Biochemist: A phenylalanine on one strand of our target, peptidase M15 from Prevotella ruminicola, offers an aromatic ring beside a helical surface rich in charges. We have a 63-residue minibinder for this site.

Target sequence: MWLEVLRKRYNERYGHAEPVVINSGYRSPQLNRKVGGEPTSNHLTGCAADIRVYGKEQLLRYATILLDYADETHQDFDELLMEKNRHNKPWLHFAVRPQGNRRKTDFMVV

Starting binder: MRERFLRSPLGRRVRAAVPRSVLEEIAPVAGRLTPRELGRLYAAALPPDVGARPIAEFEREFA

Here is the predicted structure of the unmutated complex.
């Protein structure tokens, strides 16, 4: 699974023993509207995870691990978005669908 | 940020094709990332229409 690979490789490469913490996964339609999510959000189908990071260094290291894994295994993800709020607090949005994965990557303020 | 890379032919492509806002997000932490990690991130930020397989060139340059 992508998130277990992320946890293992991050800890091994950078000398940590941390879990990967998910701040948000599945969202009901009501919750999705409340938090300003898109009507087509991958959170609505349980395909997305907002992964907690402590700073931009961890954000970008998580992103590179997932990009490497996708290429190594010839798998596609749908979204890998380096997101942050207006207070400059980042998180990593990662989504994989059963089909129709786009490999969309971006840096976004939400 | 790796200044020698940014003057190379590949670095000129990065500056031309990767949005400046993305470069500015990476720059404060670039010194804490390996060349391979930087190459992966810059390659992922290129528009899909830039060309087939620029990632291999970035990986060799940053390796």
């Amino acid at each position: 699974m992508w998130l277990e690979v992320l946890r293992k490789r991050y800890n091994e490469r950078y000398g940590h023993a941390e879990p990967v913490v998910i701040n948000s996964g599945y969202r009901s339609p009501q919750l999705n509207r409340k938090v300003g999510g898109e009507p087509t959000s991958n959170h609505l189908t349980g395909c997305a995870a907002d992964i907690r990071v402590y700073g931009k260094e961890q954000l970008l290291r998580y992103a590179t691990i997932l990009l490497d894994y996708a290429d190594e295994t010839h798998q596609d993800f749908d979204e890998l978005l380096m997101e942050k709020n207006r207070h400059n607090k980042p998180w990593l949005h990662f989504a994989v669908r059963p089909q129709g994965n786009r490999r969309k990557t971006d840096f976004m303020v939400v | 940020m790796r200044e020698r890379f940014l003057r190379s032919p590949l670095g000129r492509r990065v500056r031309a094709a990767v949005p400046r806002s993305v470069l500015e997000e990476i720059a404060p932490v670039a010194g804490r990332l390996t060349p391979r990690e930087l190459g992966r991130l810059y390659a992922a930020a290129l528009p899909p229409d830039v060309g087939a397989r620029p990632i291999a060139e970035f990986e060799r340059e940053f390796a």

How do they meet?

Structural biologist: The binder's helix 3 lies against that phenylalanine, F107, while a loop and helix 4 cover the target's helical surface. Every structure and binding effect here comes from computation, with nothing measured. Each mutant is built on the best design so far and compared with it.

Biochemist: What does E37A do to the binder?

Structural biologist: It is predicted to bind worse. E37, in helix 4, hydrogen-bonds to the target's Y14 and rests against T64. Alanine is short and cannot make that bond, which may explain the loss, though the mutant has no reliable placement on the target.

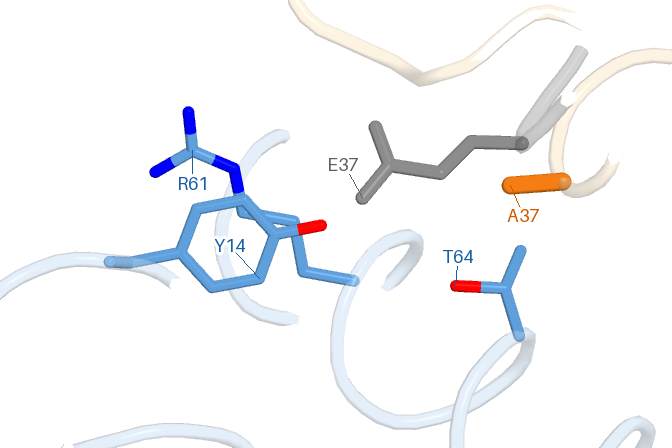
E37A near the target's Y14, R61 and T64, with the old side chain gray, the new one orange and target residues blue. Here and below, any dashes link polar atoms that lie close in one sampled model; the description keeps to bonds found in a majority of the models.

Biochemist: And V22D+R36A?

Structural biologist: A predicted loss. The binder's V22, in helix 3, touches the target's F107, and R36, in helix 4, forms a salt bridge with D68. The swaps put a charge beside an aromatic ring and remove an ion pair. Either could hurt, and the resulting complex is too uncertain to interpret.

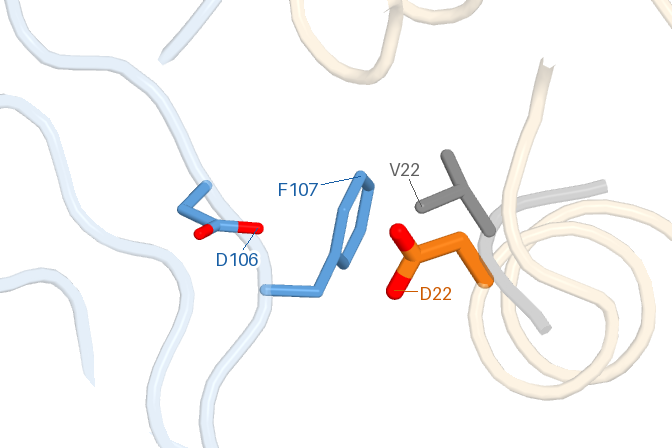
V22D beside the target's D106 and F107.

Biochemist: What about L41V?

Structural biologist: The predicted effect is positive, so this becomes the best design so far. Leucine in helix 4 touches the target's L60 and T64, while valine keeps only L60. The binder's A45 now reaches F107, and its E25 shifts from F107 toward K84. Perhaps the smaller hydrophobic side chain lets the helix settle more snugly.

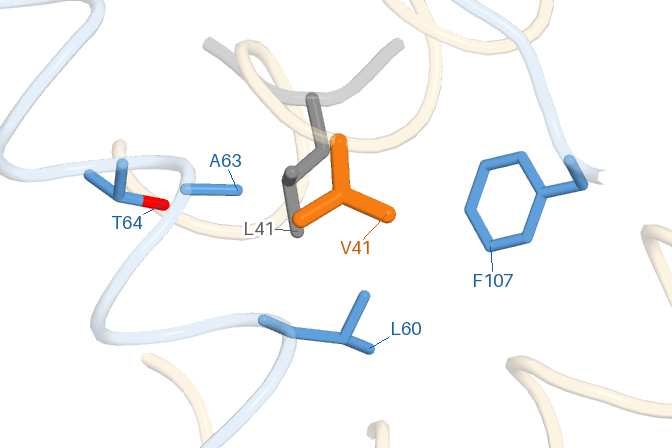
L41V with the target's L60, A63, T64 and F107.

Biochemist: With V41 in place, how does S21R fare?

Structural biologist: Predicted binding is essentially unchanged, and serine stays. S21, in helix 3, has no persistent partner, whereas arginine forms a salt bridge with the target's D106 and a hydrogen bond to the F107 backbone. The cost of desolvating and ordering a flexible side chain may offset those contacts.

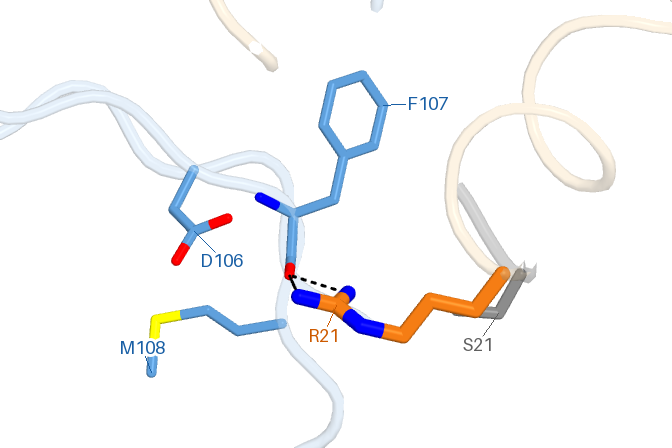
S21R with the target's D106, F107 and M108.

Biochemist: Suppose we shorten an acid, with E37D.

Structural biologist: The predicted effect is neutral, and the swap is left out. Aspartate still touches the target's T64, but loses the hydrogen bond to Y14 and sits near the similarly charged D68. Both changes look unfavorable, so the contacts don't explain the tolerance.

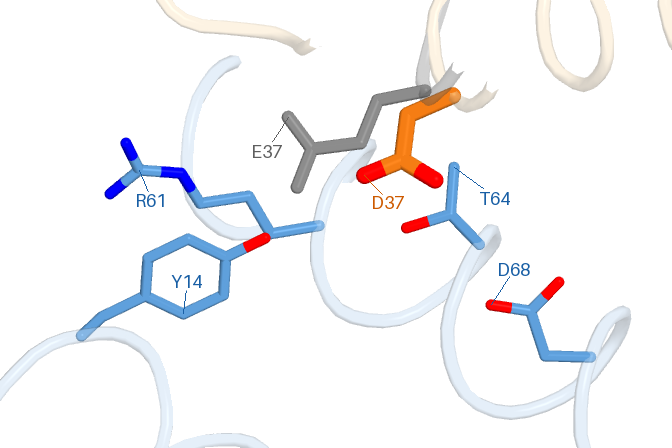
E37D among the target's Y14, R61, T64 and D68.

Biochemist: What happens with E25L+V41K?

Structural biologist: A large predicted loss. The binder's E25, in helix 3, forms salt bridges with the target's K56 and K84, which leucine cannot do. Lysine at 41 brings a charge to where valine meets the target's hydrophobic L60. No dependable binding mode emerges, and the blame cannot be divided between the swaps.

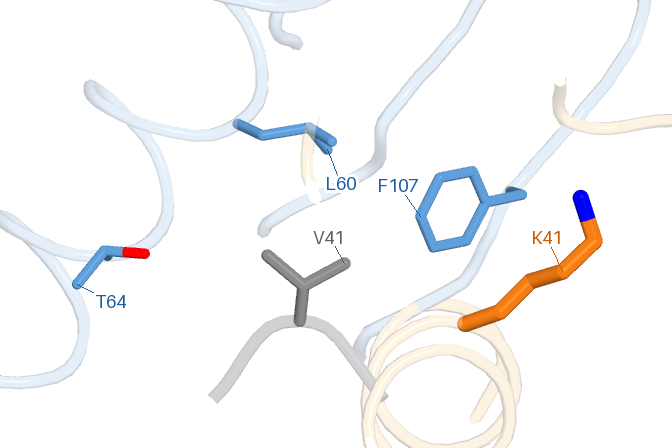
V41K laid onto the earlier design's pose, with the target's L60, T64 and F107.

Biochemist: And a charge reversal, R32E?

Structural biologist: Expected affinity hardly moves, so we keep arginine. This loop residue trades its salt bridge with the target's E57 for a like-charge encounter. Yet it still leans on E57, and its backbone still hydrogen-bonds to R61. Those contacts may matter more here than the charge.

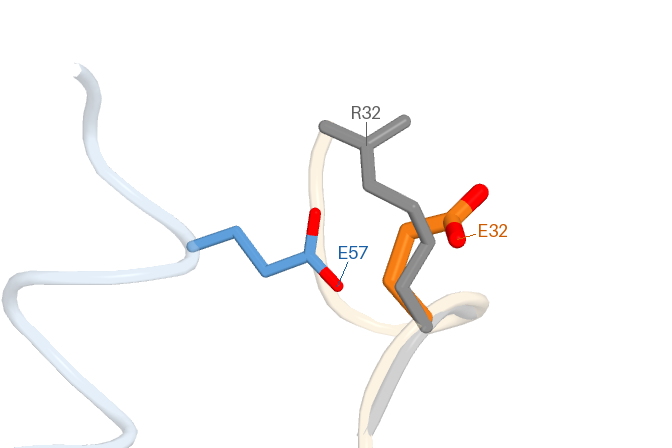
R32E next to the target's E57.

Biochemist: What about its neighbor, with L33Y?

Structural biologist: That is predicted to bind much worse. The binder's L33 reaches from the loop to the target's L60, a simple hydrophobic contact. Tyrosine may be too bulky or too polar for the space, but the model cannot place this mutant with any certainty.

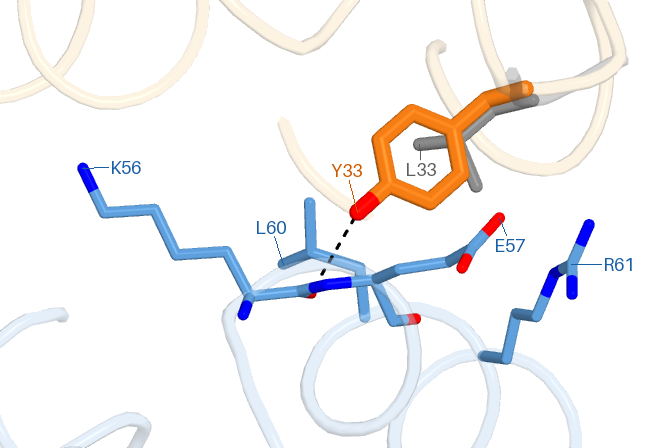
L33Y with the target's K56, E57, L60 and R61.

Biochemist: How does R40Y come out?

Structural biologist: As a predicted gain, and we carry it forward. Arginine in helix 4 lies across the target's T64, L67 and D68, with salt bridges to D68 and D71. Tyrosine covers the same residues plus D71, and hydrogen-bonds to both aspartates. A rigid ring with a polar tip seems to suit this mixed surface, even though the binder's L33 slips off L60.

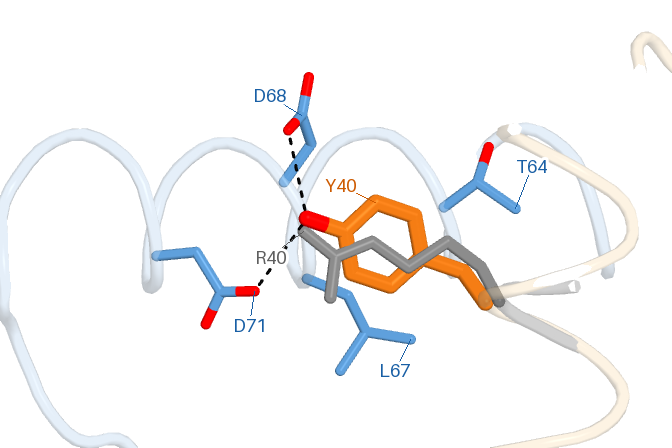
R40Y against the target's T64, L67, D68 and D71.

Biochemist: Now with V41 and Y40, what does S21R+G39I do?

Structural biologist: It is expected to enhance affinity, and both swaps stay. R21 again engages the target's D106 and F107 backbone, where serine has no lasting contact. Position 39, in helix 4, has no regular target partner as either glycine or isoleucine. Elsewhere, the binder's I26 and L33 pick up L60, and its P48 meets R103.

Replacing glycine might steady the helix. But S21R alone is neutral on an earlier design and G39I is never tested alone, so neither can claim the credit.

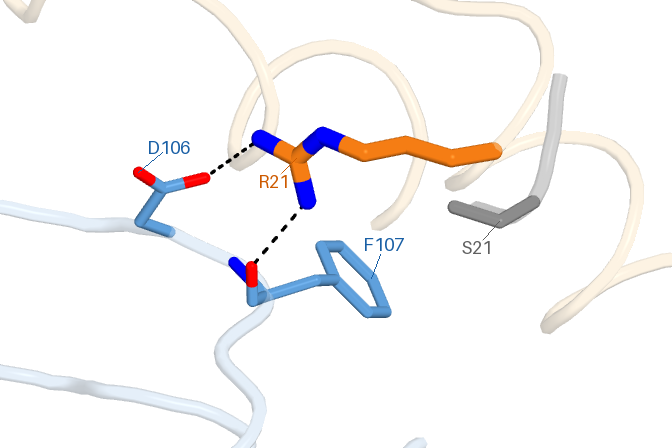
S21R with the target's D106 and F107.

Biochemist: What is the effect of P54A?

Structural biologist: This mutant is predicted to bind better and becomes the best design so far. Neither proline nor alanine at this helix 5 position stays in contact with the target. The binder's P48 leaves R103, and its E59 is no longer close to the target's like-charged D68. Less repulsion or a more relaxed helix could help, but any such effect is indirect.

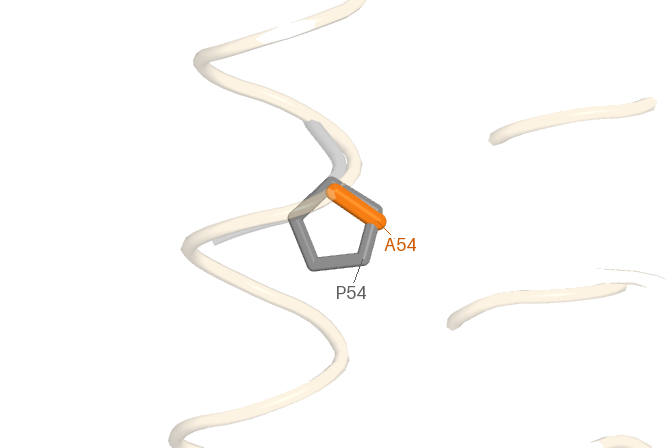
P54A, with no target residue near enough to be drawn.

Biochemist: And E37D on this version?

Structural biologist: Here the predicted effect is strongly negative, so glutamate stays. Aspartate again loses the target's Y14, this time hydrogen-bonding to T64 as well as touching it. The binder's Y40 loses T64 and its R32 backbone loses R61, although E25 gains contact with K56. Since the Y14 bond also disappears in the neutral case, these wider shifts may be the difference. A swap tolerated in one design need not be tolerated in another.

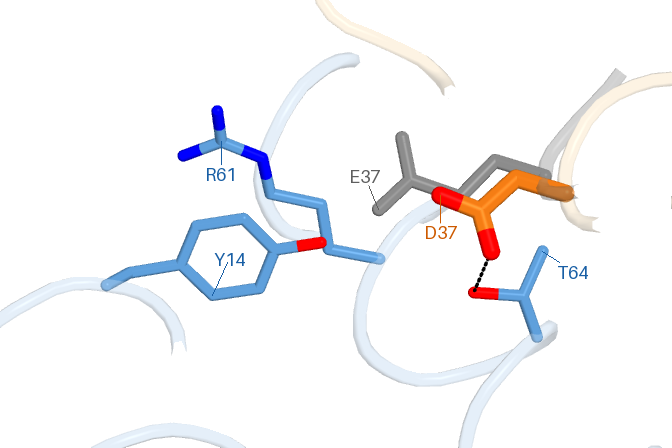
E37D with the target's Y14, R61 and T64.

Biochemist: What does E25R give?

Structural biologist: It is expected to reduce affinity. Arginine touches the target's K84 and F107 and hydrogen-bonds to the backbones of M82 and M108, while the binder's E37 gains a salt bridge with R61. But the salt bridges to K56 and K84 vanish, and a positive charge now sits beside K84. That probably outweighs the additions.

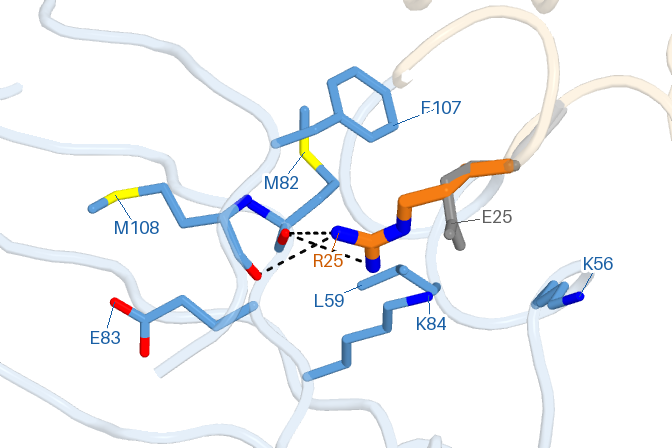
E25R among the target's K56, L59, M82, E83, K84, F107 and M108.

Biochemist: And E25L+E37Y together?

Structural biologist: Predicted binding is far worse. Leucine cannot pair with the target's K56 and K84, and a bulky ring replaces the glutamate that reaches Y14 and T64. There is no trustworthy complex to inspect. The result fits the other losses at both positions but isolates neither swap.

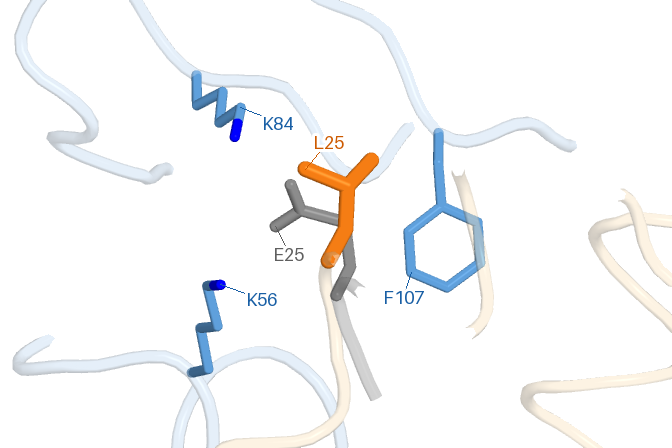
E25L laid onto the earlier design's pose, with the target's K56, K84 and F107.

Biochemist: How about E24A?

Structural biologist: There is no appreciable predicted change, and it isn't adopted. Although it adjoins E25 in helix 3, the binder's position 24 has no consistent target contact before or after, so there is apparently little to lose.

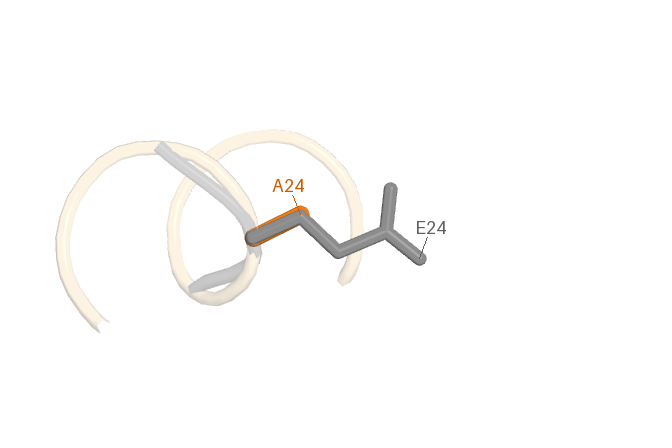
E24A, with no target residue close enough to appear.

Biochemist: What comes of V22L?

Structural biologist: The predicted effect is negative. Leucine touches the target's F107 just as valine does, but the binder's R21 loses its links to D106 and the F107 backbone. Its E25 gains a backbone hydrogen bond to K56 while no longer nestling against K84. The extra bulk may nudge helix 3 out of position.

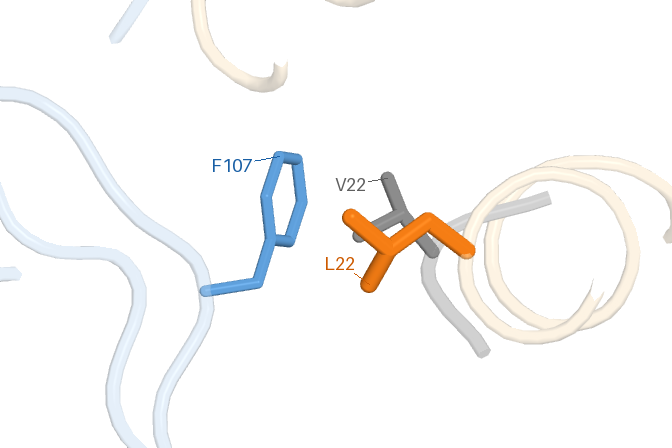
V22L against the target's F107.

Biochemist: And I55D?

Structural biologist: A predicted loss. I55, in helix 5, only grazes the target's D71, and aspartate puts another negative charge beside it. The binder's R36 also loses its salt bridge to D68, and the Y40 ring draws away from D71. Repulsion plausibly unsettles this acidic end of the site.

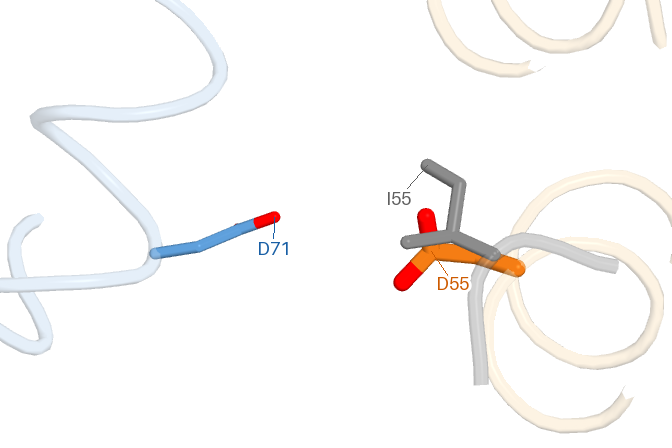
I55D near the target's D71.

Biochemist: Which design is best overall?

Structural biologist: The one carrying S21R+G39I+R40Y+L41V+P54A. It is predicted to bind far better than the starting binder, and its interface is modelled with confidence.

Final binder: MRERFLRSPLGRRVRAAVPRRVLEEIAPVAGRLTPRELIYVYAAALPPDVGARAIAEFEREFA

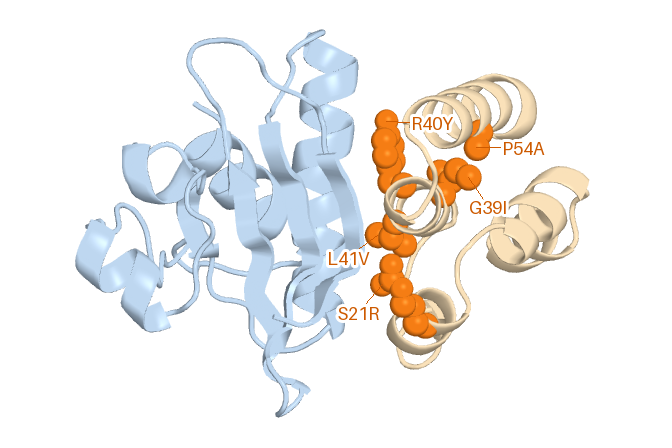
The whole final complex, with the target pale blue, the binder pale orange and side chains that differ from the start as orange spheres.

Biochemist: So what does this target want from a binder?

Structural biologist: The predictions favor modestly sized hydrophobic side chains around the target's L60 and F107, supplied by the binder's V22, I26, L33, V41 and A45. Around that core, they favor glutamate at 25 for the target's K56 and K84, and full-length glutamate at 37 for Y14 and T64. Tyrosine at 40 suits the surface from T64 to D71, with the binder's R36 pairing with D68 alongside.

At the margins, the binder's R21 reaches D106, and backbone hydrogen bonds link its positions 32 and 44 to R61 and T105. The charge at 24 or 32 seems to matter little. The best design also carries I39 and A54, both away from direct contact.

The predictions argue against extra bulk at 22, 33 or 41, a positive charge at 25, a shorter side chain at 37 and an acid at 55. Charged residues at 22 or 41 also look risky, though that evidence comes only from paired swaps.